Design review of a nanobody against a gamma-glutamylcyclotransferase AIG2-like domain-containing protein

Target sequence, possibly one domain of the protein: MPIYAAYGSNMSPDQMTERAPHSPMSGTGWLRGWRLTFAGADIGWEGSLATVTEDRDDPEAKVFVVLYDVPDEDEATLDRWEGSELGIHRKIRARVDTTDGPVLAWLYVMDAYEGGLPSARYLGVMADAAESAGAPAEYVQDIRLREARNVGPGPGPVDS

Starting nanobody sequence: QVQLVESGGGLVQAGGSLRLSCAASGSISSYNIMGWYRQAPGKQRDFLAVITSSGGTLYADSVKGRFTISRDNAKNTAYLQMNSLKVEDTAVYYCAAGRLGGPGDPYWGQGTQVTVSS

Modelled complex:
């Protein structure tokens, strides 16, 4: 069964169950040589969306991933959710280091210009999911402390 | 059901500009995102840019800075402004509309040819 590596909001079991109900979590691991970053402008989650990019200059670079066993029917649903048929994400295959050795997994990557800021809510969802899956505290804290989109002063009577 | 009609393609010299239009008709609730794509002979279709109904955008690395996507919600029309065109931009350009985070296949236009001569 193909293994899917999630590094964004799909690390959440509740969200993954809603999107891909026949895809059990099969473990966690590290995508080494890659870094977590963001792309797009207000394209989803009230900000930019998570992606990963290779970091050939930092041998310590790594991204925490949650692994799922994904049957074909759930893969099609995930592709729809991630906008793969619209070209928003492309799928790649990469080795993920696990405690039981490396596994080959597929993951979604945006073929898009890096930049933009995620929302604080999105960062919180990712950090909580990573923490619940057992990511190291320093990794979780790095997510929580990333610069977030400044929504600015809202309309309304806060000064009245 | 959504129908998409592209226009604005043609022949242009390298360094020139073109503006493509994609008019959508049909059920507005069937999509929340429109995008532009291209396919050169012998290659797979490439993502170029998408725009949401609220104006959010995402660009492919290959065209950021040269191409700009925009949208007129009143006309249900997406535009692709293409500047500083190169011979390698020669392709059939397709418009698509779909739902990000929802069911259903995207809708595709028939394509418009863009040819950039040196």
């Amino acid at each position: 069964m193909p293994i899917y590596a999630a590094y964004g909001s799909n690390m959440s079991p509740d969200q993954m169950t809603e999107r891909a109900p026949h895809s059990p979590m099969s473990g966690t691991g590290w995508l080494r040589g890659w870094r977590l970053t963001f792309a797009g402008a207000d394209i989803g989650w009230e900000g930019s969306l998570a992606t990963v990019t290779e970091d050939r200059d930092d041998p310590e670079a790594k991204v925490f991933v949650v692994l799922y066993d994904v049957p074909d029917e759930d893969e099609a649903t995930l592709d729809r959710w991630e906008g793969s048929e619209l070209g928003i994400h492309r799928k790649i295959r990469a080795r993920v280091d696990t405690t039981d050795g490396p596994v080959l997994a597929w993951l979604y990557v945006m073929d898009a210009y890096e930049g933009g800021l995620p929302s604080a809510r999105y960062l919180g969802v990712m950090a909580d999911a990573a923490e619940s899956a057992g990511a190291p505290a320093e990794y979780v804290q790095d997510i929580r402390l990333r610069e977030a989109r400044n929504v600015g002063p809202g309309p309304g009577p806060v000064d009245s | 059901q959504v129908q998409l009609v592209e226009s604005g393609g043609g022949l242009v010299q390298a360094g020139g500009s073109l503006r493509l239009s994609c008019a959508a008709s049909g059920s507005i609730s069937s999509y929340n995102i429109m995008g532009w794509y291209r396919q050169a002979p012998g290659k797979q279709r490439d993502f170029l840019a998408v725009i949401t109904s609220s104006g959010g955008t995402l660009y492919a690395d290959s065209v950021k800075g040269r191409f700009t996507i925009s949208r007129d919600n009143a006309k249900n029309t997406a535009y692709l402004q293409m500047n500083s065109l190169k011979v390698e931009d020669t392709a059939v350009y397709y418009c698509a509309a779909g739902r990000l985070g929802g069911p259903g296949d995207p809708y595709w236009g028939q394509g418009t040819q863009v040819t950039v001569s040196s």

The site lay mainly on target loops around Ile43, Ile88 and Tyr113, with helical Glu85 and Leu86 alongside. The nanobody's CDR2 met the loops, its CDR3 touched Glu85, Leu86 and Ile88, and its framework Tyr37 hydrogen-bonded to the Leu86 backbone. Numbering is sequential along each chain and follows no antibody scheme. Every substitution was in the binder, and the partners named for each binder residue belong to the target. Nothing was measured: all structures and outcomes are computed predictions.

The first step changed threonine 52 to serine in CDR2 and leucine 100 to phenylalanine in CDR3. Thr52 had grazed Asp42 and Ile43, while Leu100 rested on Ile88. The variant was predicted to be better able to bind the target, and both substitutions were carried forward. Ser52 settled against Ile43, and Phe100 kept Ile88 while reaching Trp45, Leu49, Glu82, Gly83 and His89. The ring probably filled a partly hydrophobic pocket that leucine had only entered, although neither substitution was tried alone.

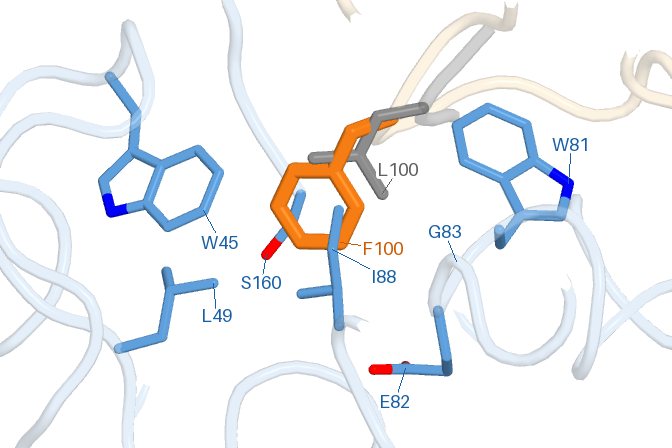
Leucine 100 to phenylalanine beside target Trp45, Leu49, Glu82 and Ile88, with the old side chain gray, the new one orange and target residues blue. These views use one predicted model apiece and draw its polar contacts as dashes; the description keeps to bonds found in a majority of the models.

Next came glycine 56 to asparagine in CDR2 and glycine 98 to tryptophan in CDR3. Gly56 had shared a backbone hydrogen bond with Asp42, and Gly98 lay at the edge of Leu86. The complex was expected to be far less stable than with the best design so far. No reliable binding arrangement emerged, so contacts could not explain the loss, though tryptophan may have lacked room.

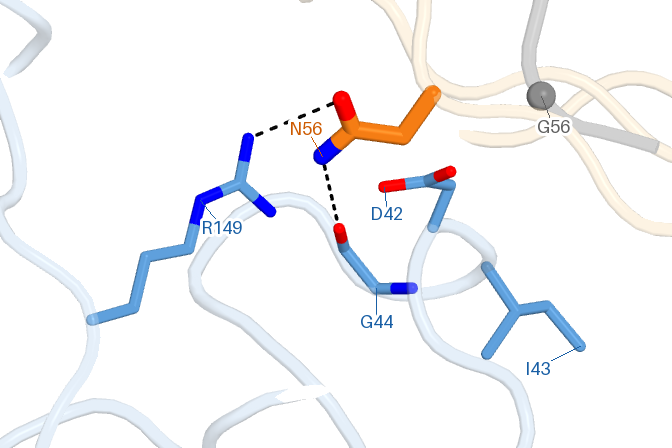
Glycine 56 to asparagine, with target Asp42, Ile43 and Gly44.

The third step paired glycine 56 to phenylalanine with leucine 58 to isoleucine, altering the CDR2 residues that bonded to Asp42 and leaned on Ile43, respectively. The predicted outcome was little change in affinity, and the pair was not kept. Phe56 spread over Gly40, Asp42, Ile43 and Ala112, while Ile58 met Ile88. The added packing may have offset lost hydrogen bonds, including one from binder Trp108 to Glu85.

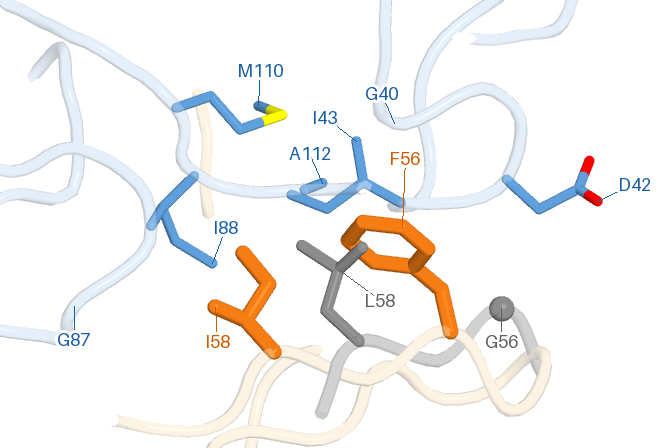
Glycine 56 to phenylalanine and leucine 58 to isoleucine, with target Asp42, Ile43, Ile88 and Ala112.

Asparagine 32 to tyrosine in CDR1 was then combined with glycine 102 to phenylalanine in CDR3. Asn32 had no lasting partner, whereas the Gly102 backbone hydrogen-bonded to that of Trp81. Computed affinity turned out much lower. Tyr32 found no partner either, and Phe102 only brushed Arg80 and Trp81. A side chain at 102 may have disturbed the loop shape that allowed the backbone bond.

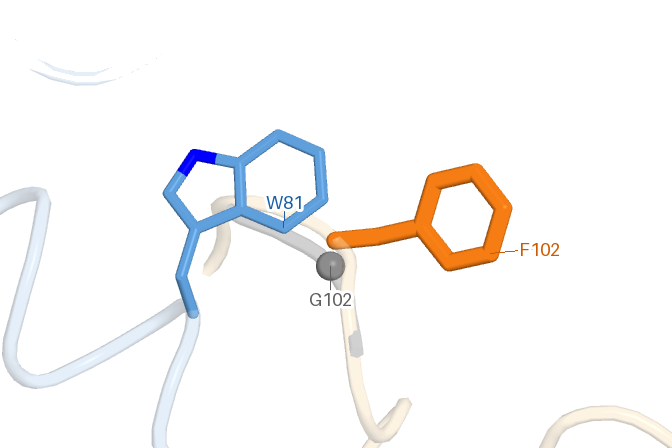
Glycine 102 to phenylalanine, with target Trp81.

The fifth step took asparagine 32 to leucine and leucine 58 to valine. Of the old residues, only Leu58 had a steady contact, with Ile43. The variant was predicted to bind far less well. Val58 lay against Ala112 instead, and binder Ile33 lost its packing against Leu86. Either the shorter reach of valine or a disturbance of CDR1 next to Ile33 could have been responsible.

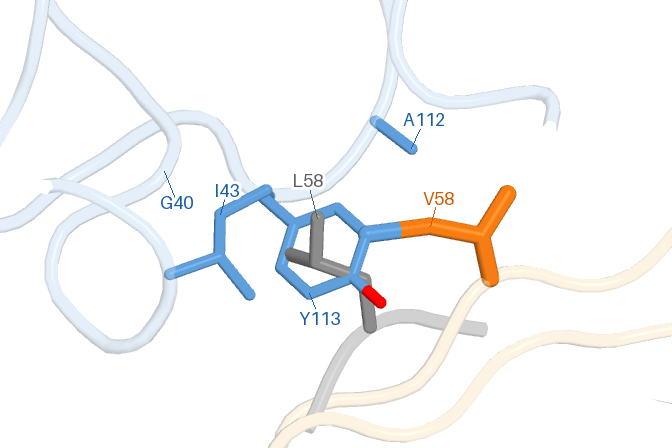
Leucine 58 to valine, with target Gly40, Ile43, Ala112 and Tyr113.

Glycine 102 to valine and proline 103 to tryptophan replaced two residues that held Trp81, by a backbone bond and by packing. With these substitutions, a much less stable complex was expected. The nanobody could not be placed with confidence. Glycine permits unusual backbone angles and proline restricts them, so losing both plausibly reshaped CDR3.

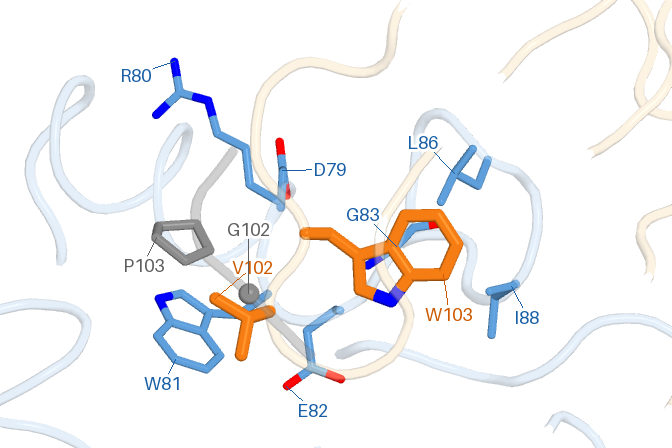
Glycine 102 to valine and proline 103 to tryptophan, laid onto the earlier design's pose near target Arg80, Trp81 and Glu82.

The seventh step changed the same Trp81 partners, glycine 102 to aspartate and proline 103 to arginine. The prediction was a loss of affinity. Arg103 still lay against Trp81, but Asp102 lacked the backbone bond, and binder Asp105 no longer packed against Arg80. Side-chain contact with Trp81 was apparently not enough to keep the loop seated as before.

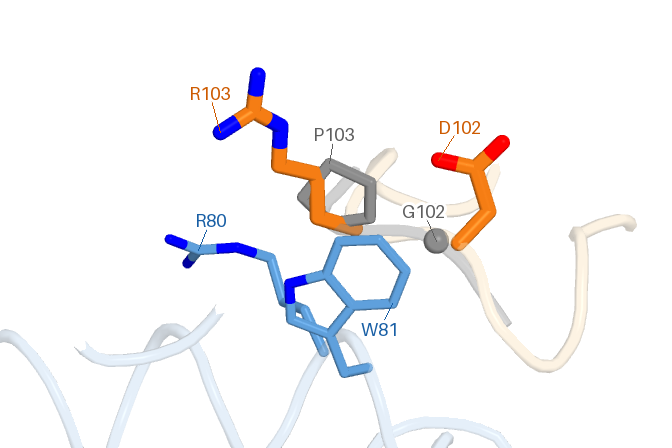
Glycine 102 to aspartate and proline 103 to arginine, with target Arg80 and Trp81.

Isoleucine 33 to phenylalanine in CDR1 came with serine 54 to asparagine in CDR2. Ile33 had rested on Leu86 and Ile88, and Ser54 skimmed Asp42 and Gly44. Modelled affinity came out far lower. Phe33 kept Ile88 but traded Leu86 for Ile43 and Trp45, while Asn54 hardly reached Gly44. Binder Ser52 lost Ile43, suggesting that the ring crowded its neighbors.

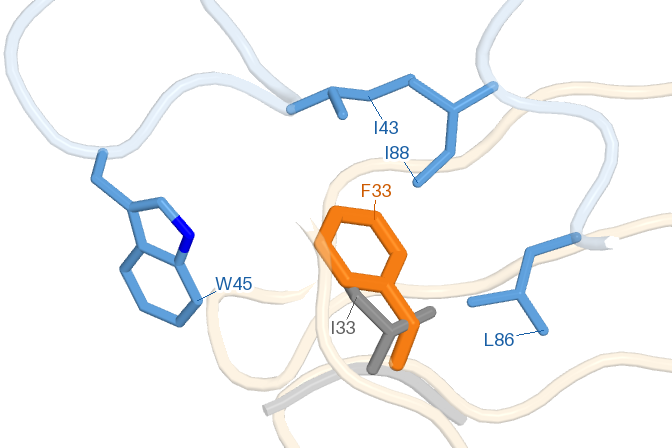
Isoleucine 33 to phenylalanine, with target Ile43, Trp45, Leu86 and Ile88.

The ninth step changed valine 50 to glutamate and glycine 56 to phenylalanine, both in CDR2. Val50 had lightly touched Leu86, and Gly56 bonded to the Asp42 backbone. The pair was predicted to leave the binder much less able to bind. No dependable pose was found. Since Phe56 had been tolerated in the third step, the likelier cause was a charge placed beside hydrophobic Leu86.

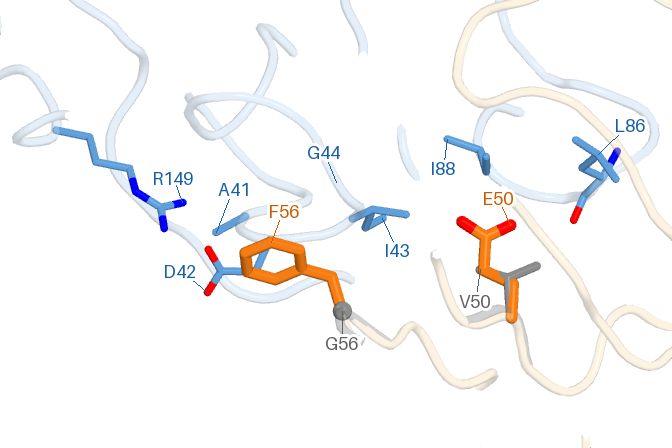
Valine 50 to glutamate and glycine 56 to phenylalanine, laid onto the earlier design's pose near target Asp42, Ile43, Leu86 and Ile88.

Glycine 102 to lysine was tried with aspartate 105 to tyrosine. Gly102 had its bond to Trp81, and Asp105 formed a salt bridge with Arg80 despite sitting near negatively charged Glu85. The complex was expected to become far less stable. Its geometry remained uncertain, but tyrosine cannot form that salt bridge, and lysine may have distorted the loop or been repelled by Arg80.

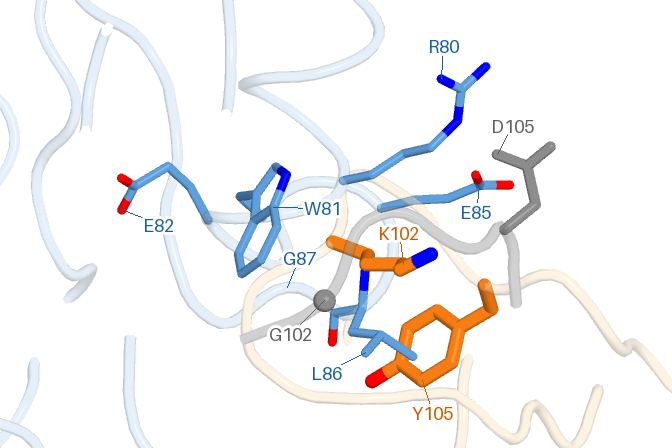
Glycine 102 to lysine and aspartate 105 to tyrosine, laid onto the earlier design's pose near target Arg80, Trp81 and Glu85.

The eleventh step took leucine 58 to alanine and glycine 102 to threonine, at the contacts with Ile43 and Trp81. A large loss of affinity was predicted. Ala58 still reached Ile43, whereas Thr102 made only glancing contact with Arg80 and Trp81. The missing backbone bond again suggested position 102, though the smaller residue at 58 may have contributed.

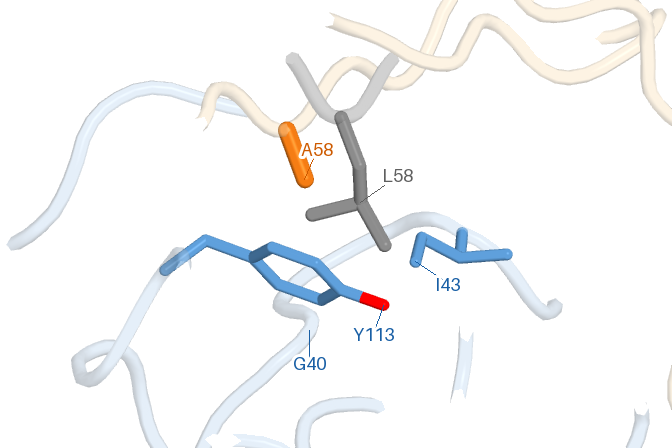
Leucine 58 to alanine, with target Gly40, Ile43 and Tyr113.

Alanine 96 to methionine then accompanied glycine 102 to phenylalanine. Ala96, at the base of CDR3, had just reached Leu86, while Gly102 bonded to Trp81. Computed affinity fell sharply. There was no trustworthy pose to interpret, and added bulk at either position might have displaced the loop.

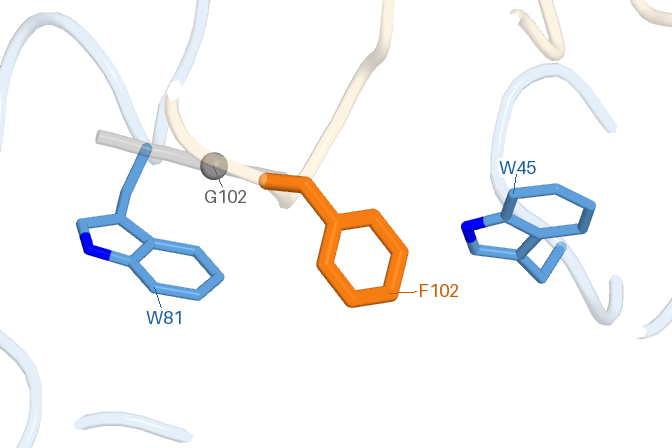
Glycine 102 to phenylalanine, with target Trp45 and Trp81.

The thirteenth step changed serine 54 to tryptophan and threonine 57 to histidine. Both CDR2 residues had faint contact with Asp42, and Ser54 also with Gly44. The variant was predicted to bind better and became the best design so far. Trp54 hydrogen-bonded to the Asp42 backbone and lay against Pro157 and Val158, while His57 gained packing and a backbone bond with Ala41. Together they seemed to secure a loosely held edge of the site.

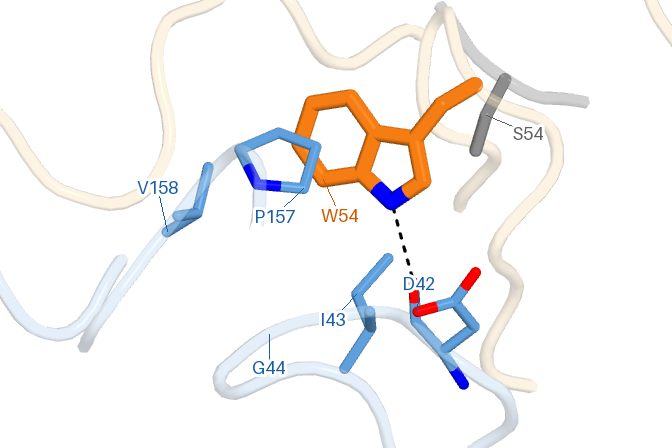
Serine 54 to tryptophan, with target Asp42, Pro157 and Val158.

On that design, proline 103 to leucine was paired with aspartate 105 to proline. Pro103 now only grazed Arg80 and Trp81, while Asp105 retained its salt bridge to Arg80. The modelled complex was far less stable. Leu103 met Trp81, but the salt bridge vanished, as did the hydrogen bonds from binder Trp54 and His57. Losing the charge and relocating a proline may have shifted the whole binder.

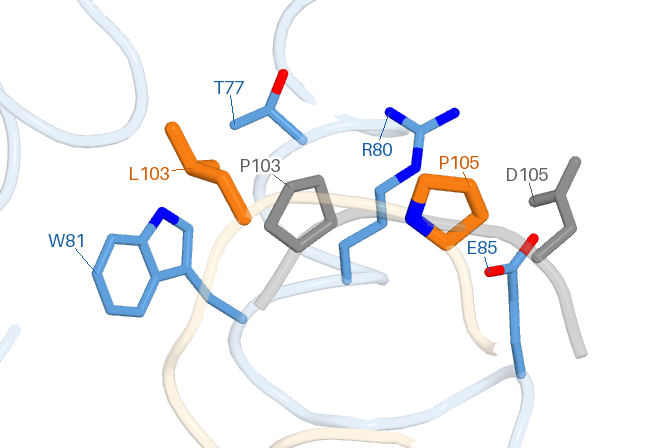
Proline 103 to leucine and aspartate 105 to proline, with target Arg80, Trp81 and Glu85.

The fifteenth step took serine 52 to methionine and glycine 102 to tryptophan. In the best design so far, Ser52 merely brushed Asp42 and Ile43, as Gly102 did Arg80 and Trp81. The predicted outcome was reduced affinity. Met52 pressed against Ile43 while binder Ile33 and Phe100 lost it, and Trp102 gained no firm contact. Competition for Ile43 or reduced loop freedom could have accounted for this.

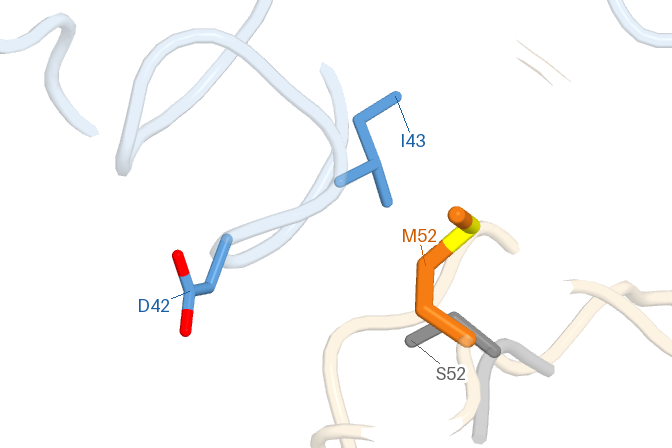
Serine 52 to methionine, with target Asp42 and Ile43.

Glycine 56 to alanine was then joined by glycine 101 to proline in CDR3. Gly56 had light contacts with Ala41, Asp42 and Ile43, and Gly101 with Trp81 and Val158. Predicted affinity turned out higher, and both substitutions were kept. Ala56 fitted against Asp42 and Ile43, and Pro101 against Trp81. Binder Gly102 regained its backbone bond to Trp81, although His57 lost Ala41. Both new residues added packing and probably stiffened their loops, so neither could take sole credit.

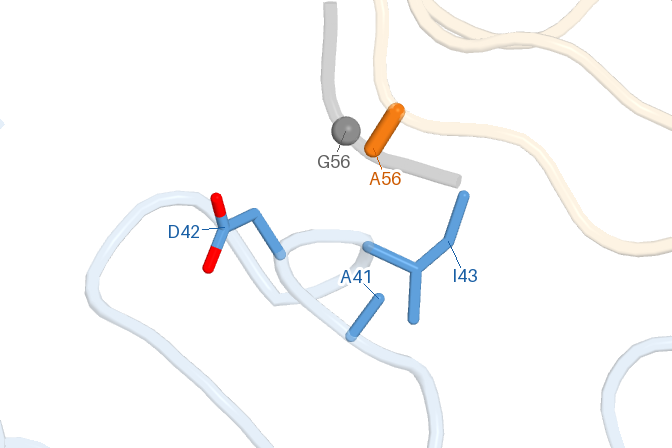
Glycine 56 to alanine, with target Ala41, Asp42 and Ile43.

The seventeenth step changed serine 53 to isoleucine and leucine 58 to phenylalanine in CDR2. Ser53 had no consistent partner, and Leu58 now rested on Gly40 and Tyr113. The variant was predicted to be about as able to bind and was not kept. Ile53 remained unengaged, while Phe58 met Ile43, Ile88 and Ala112, apparently exchanging one set of contacts for a comparable one.

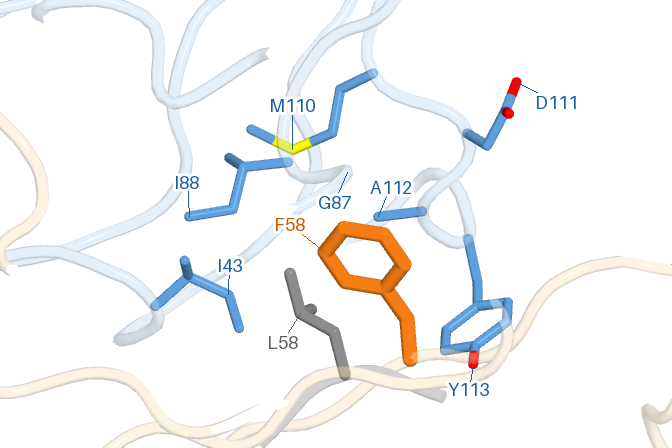
Leucine 58 to phenylalanine, with target Ile43, Ile88, Ala112 and Tyr113.

The best design overall came from the sixteenth step and was predicted to bind far better than the start. It carried Ser52, Trp54, Ala56, His57, Phe100 and Pro101, and its interface was modelled with confidence.

Final sequence: QVQLVESGGGLVQAGGSLRLSCAASGSISSYNIMGWYRQAPGKQRDFLAVISSWGAHLYADSVKGRFTISRDNAKNTAYLQMNSLKVEDTAVYYCAAGRFPGPGDPYWGQGTQVTVSS

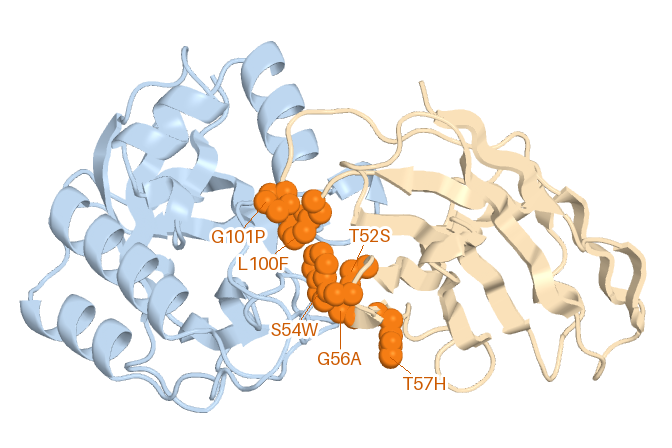
The whole final complex, with the target pale blue, the binder pale orange and side chains that differ from the start as orange spheres.

The predictions favored a hydrophobic center, with an aromatic ring at binder position 100 among target Leu49, Ile88 and His89, and with aliphatic Ile33 and framework Tyr37 and Phe47 covering target Leu86 to Ile88. In CDR3 they favored Pro101, Gly102 and Pro103 around target Trp81, an acidic residue at 105 for Arg80, and Pro106 and framework Trp108 against Glu85. In CDR2, a large hydrogen-bonding ring at 54 and a small side chain at 56 suited the target's Asp42 loop, while 58 accepted leucine, isoleucine or phenylalanine.

Because substitutions came in pairs, these preferences remain inferences. The most consistent warning concerned binder Gly102, since every variant that replaced it was predicted to bind worse. The predictions also argued against removing Asp105, Pro103 or Asn32, placing a charge at 50, shortening 58, or adding bulk at 33, 96 or 98.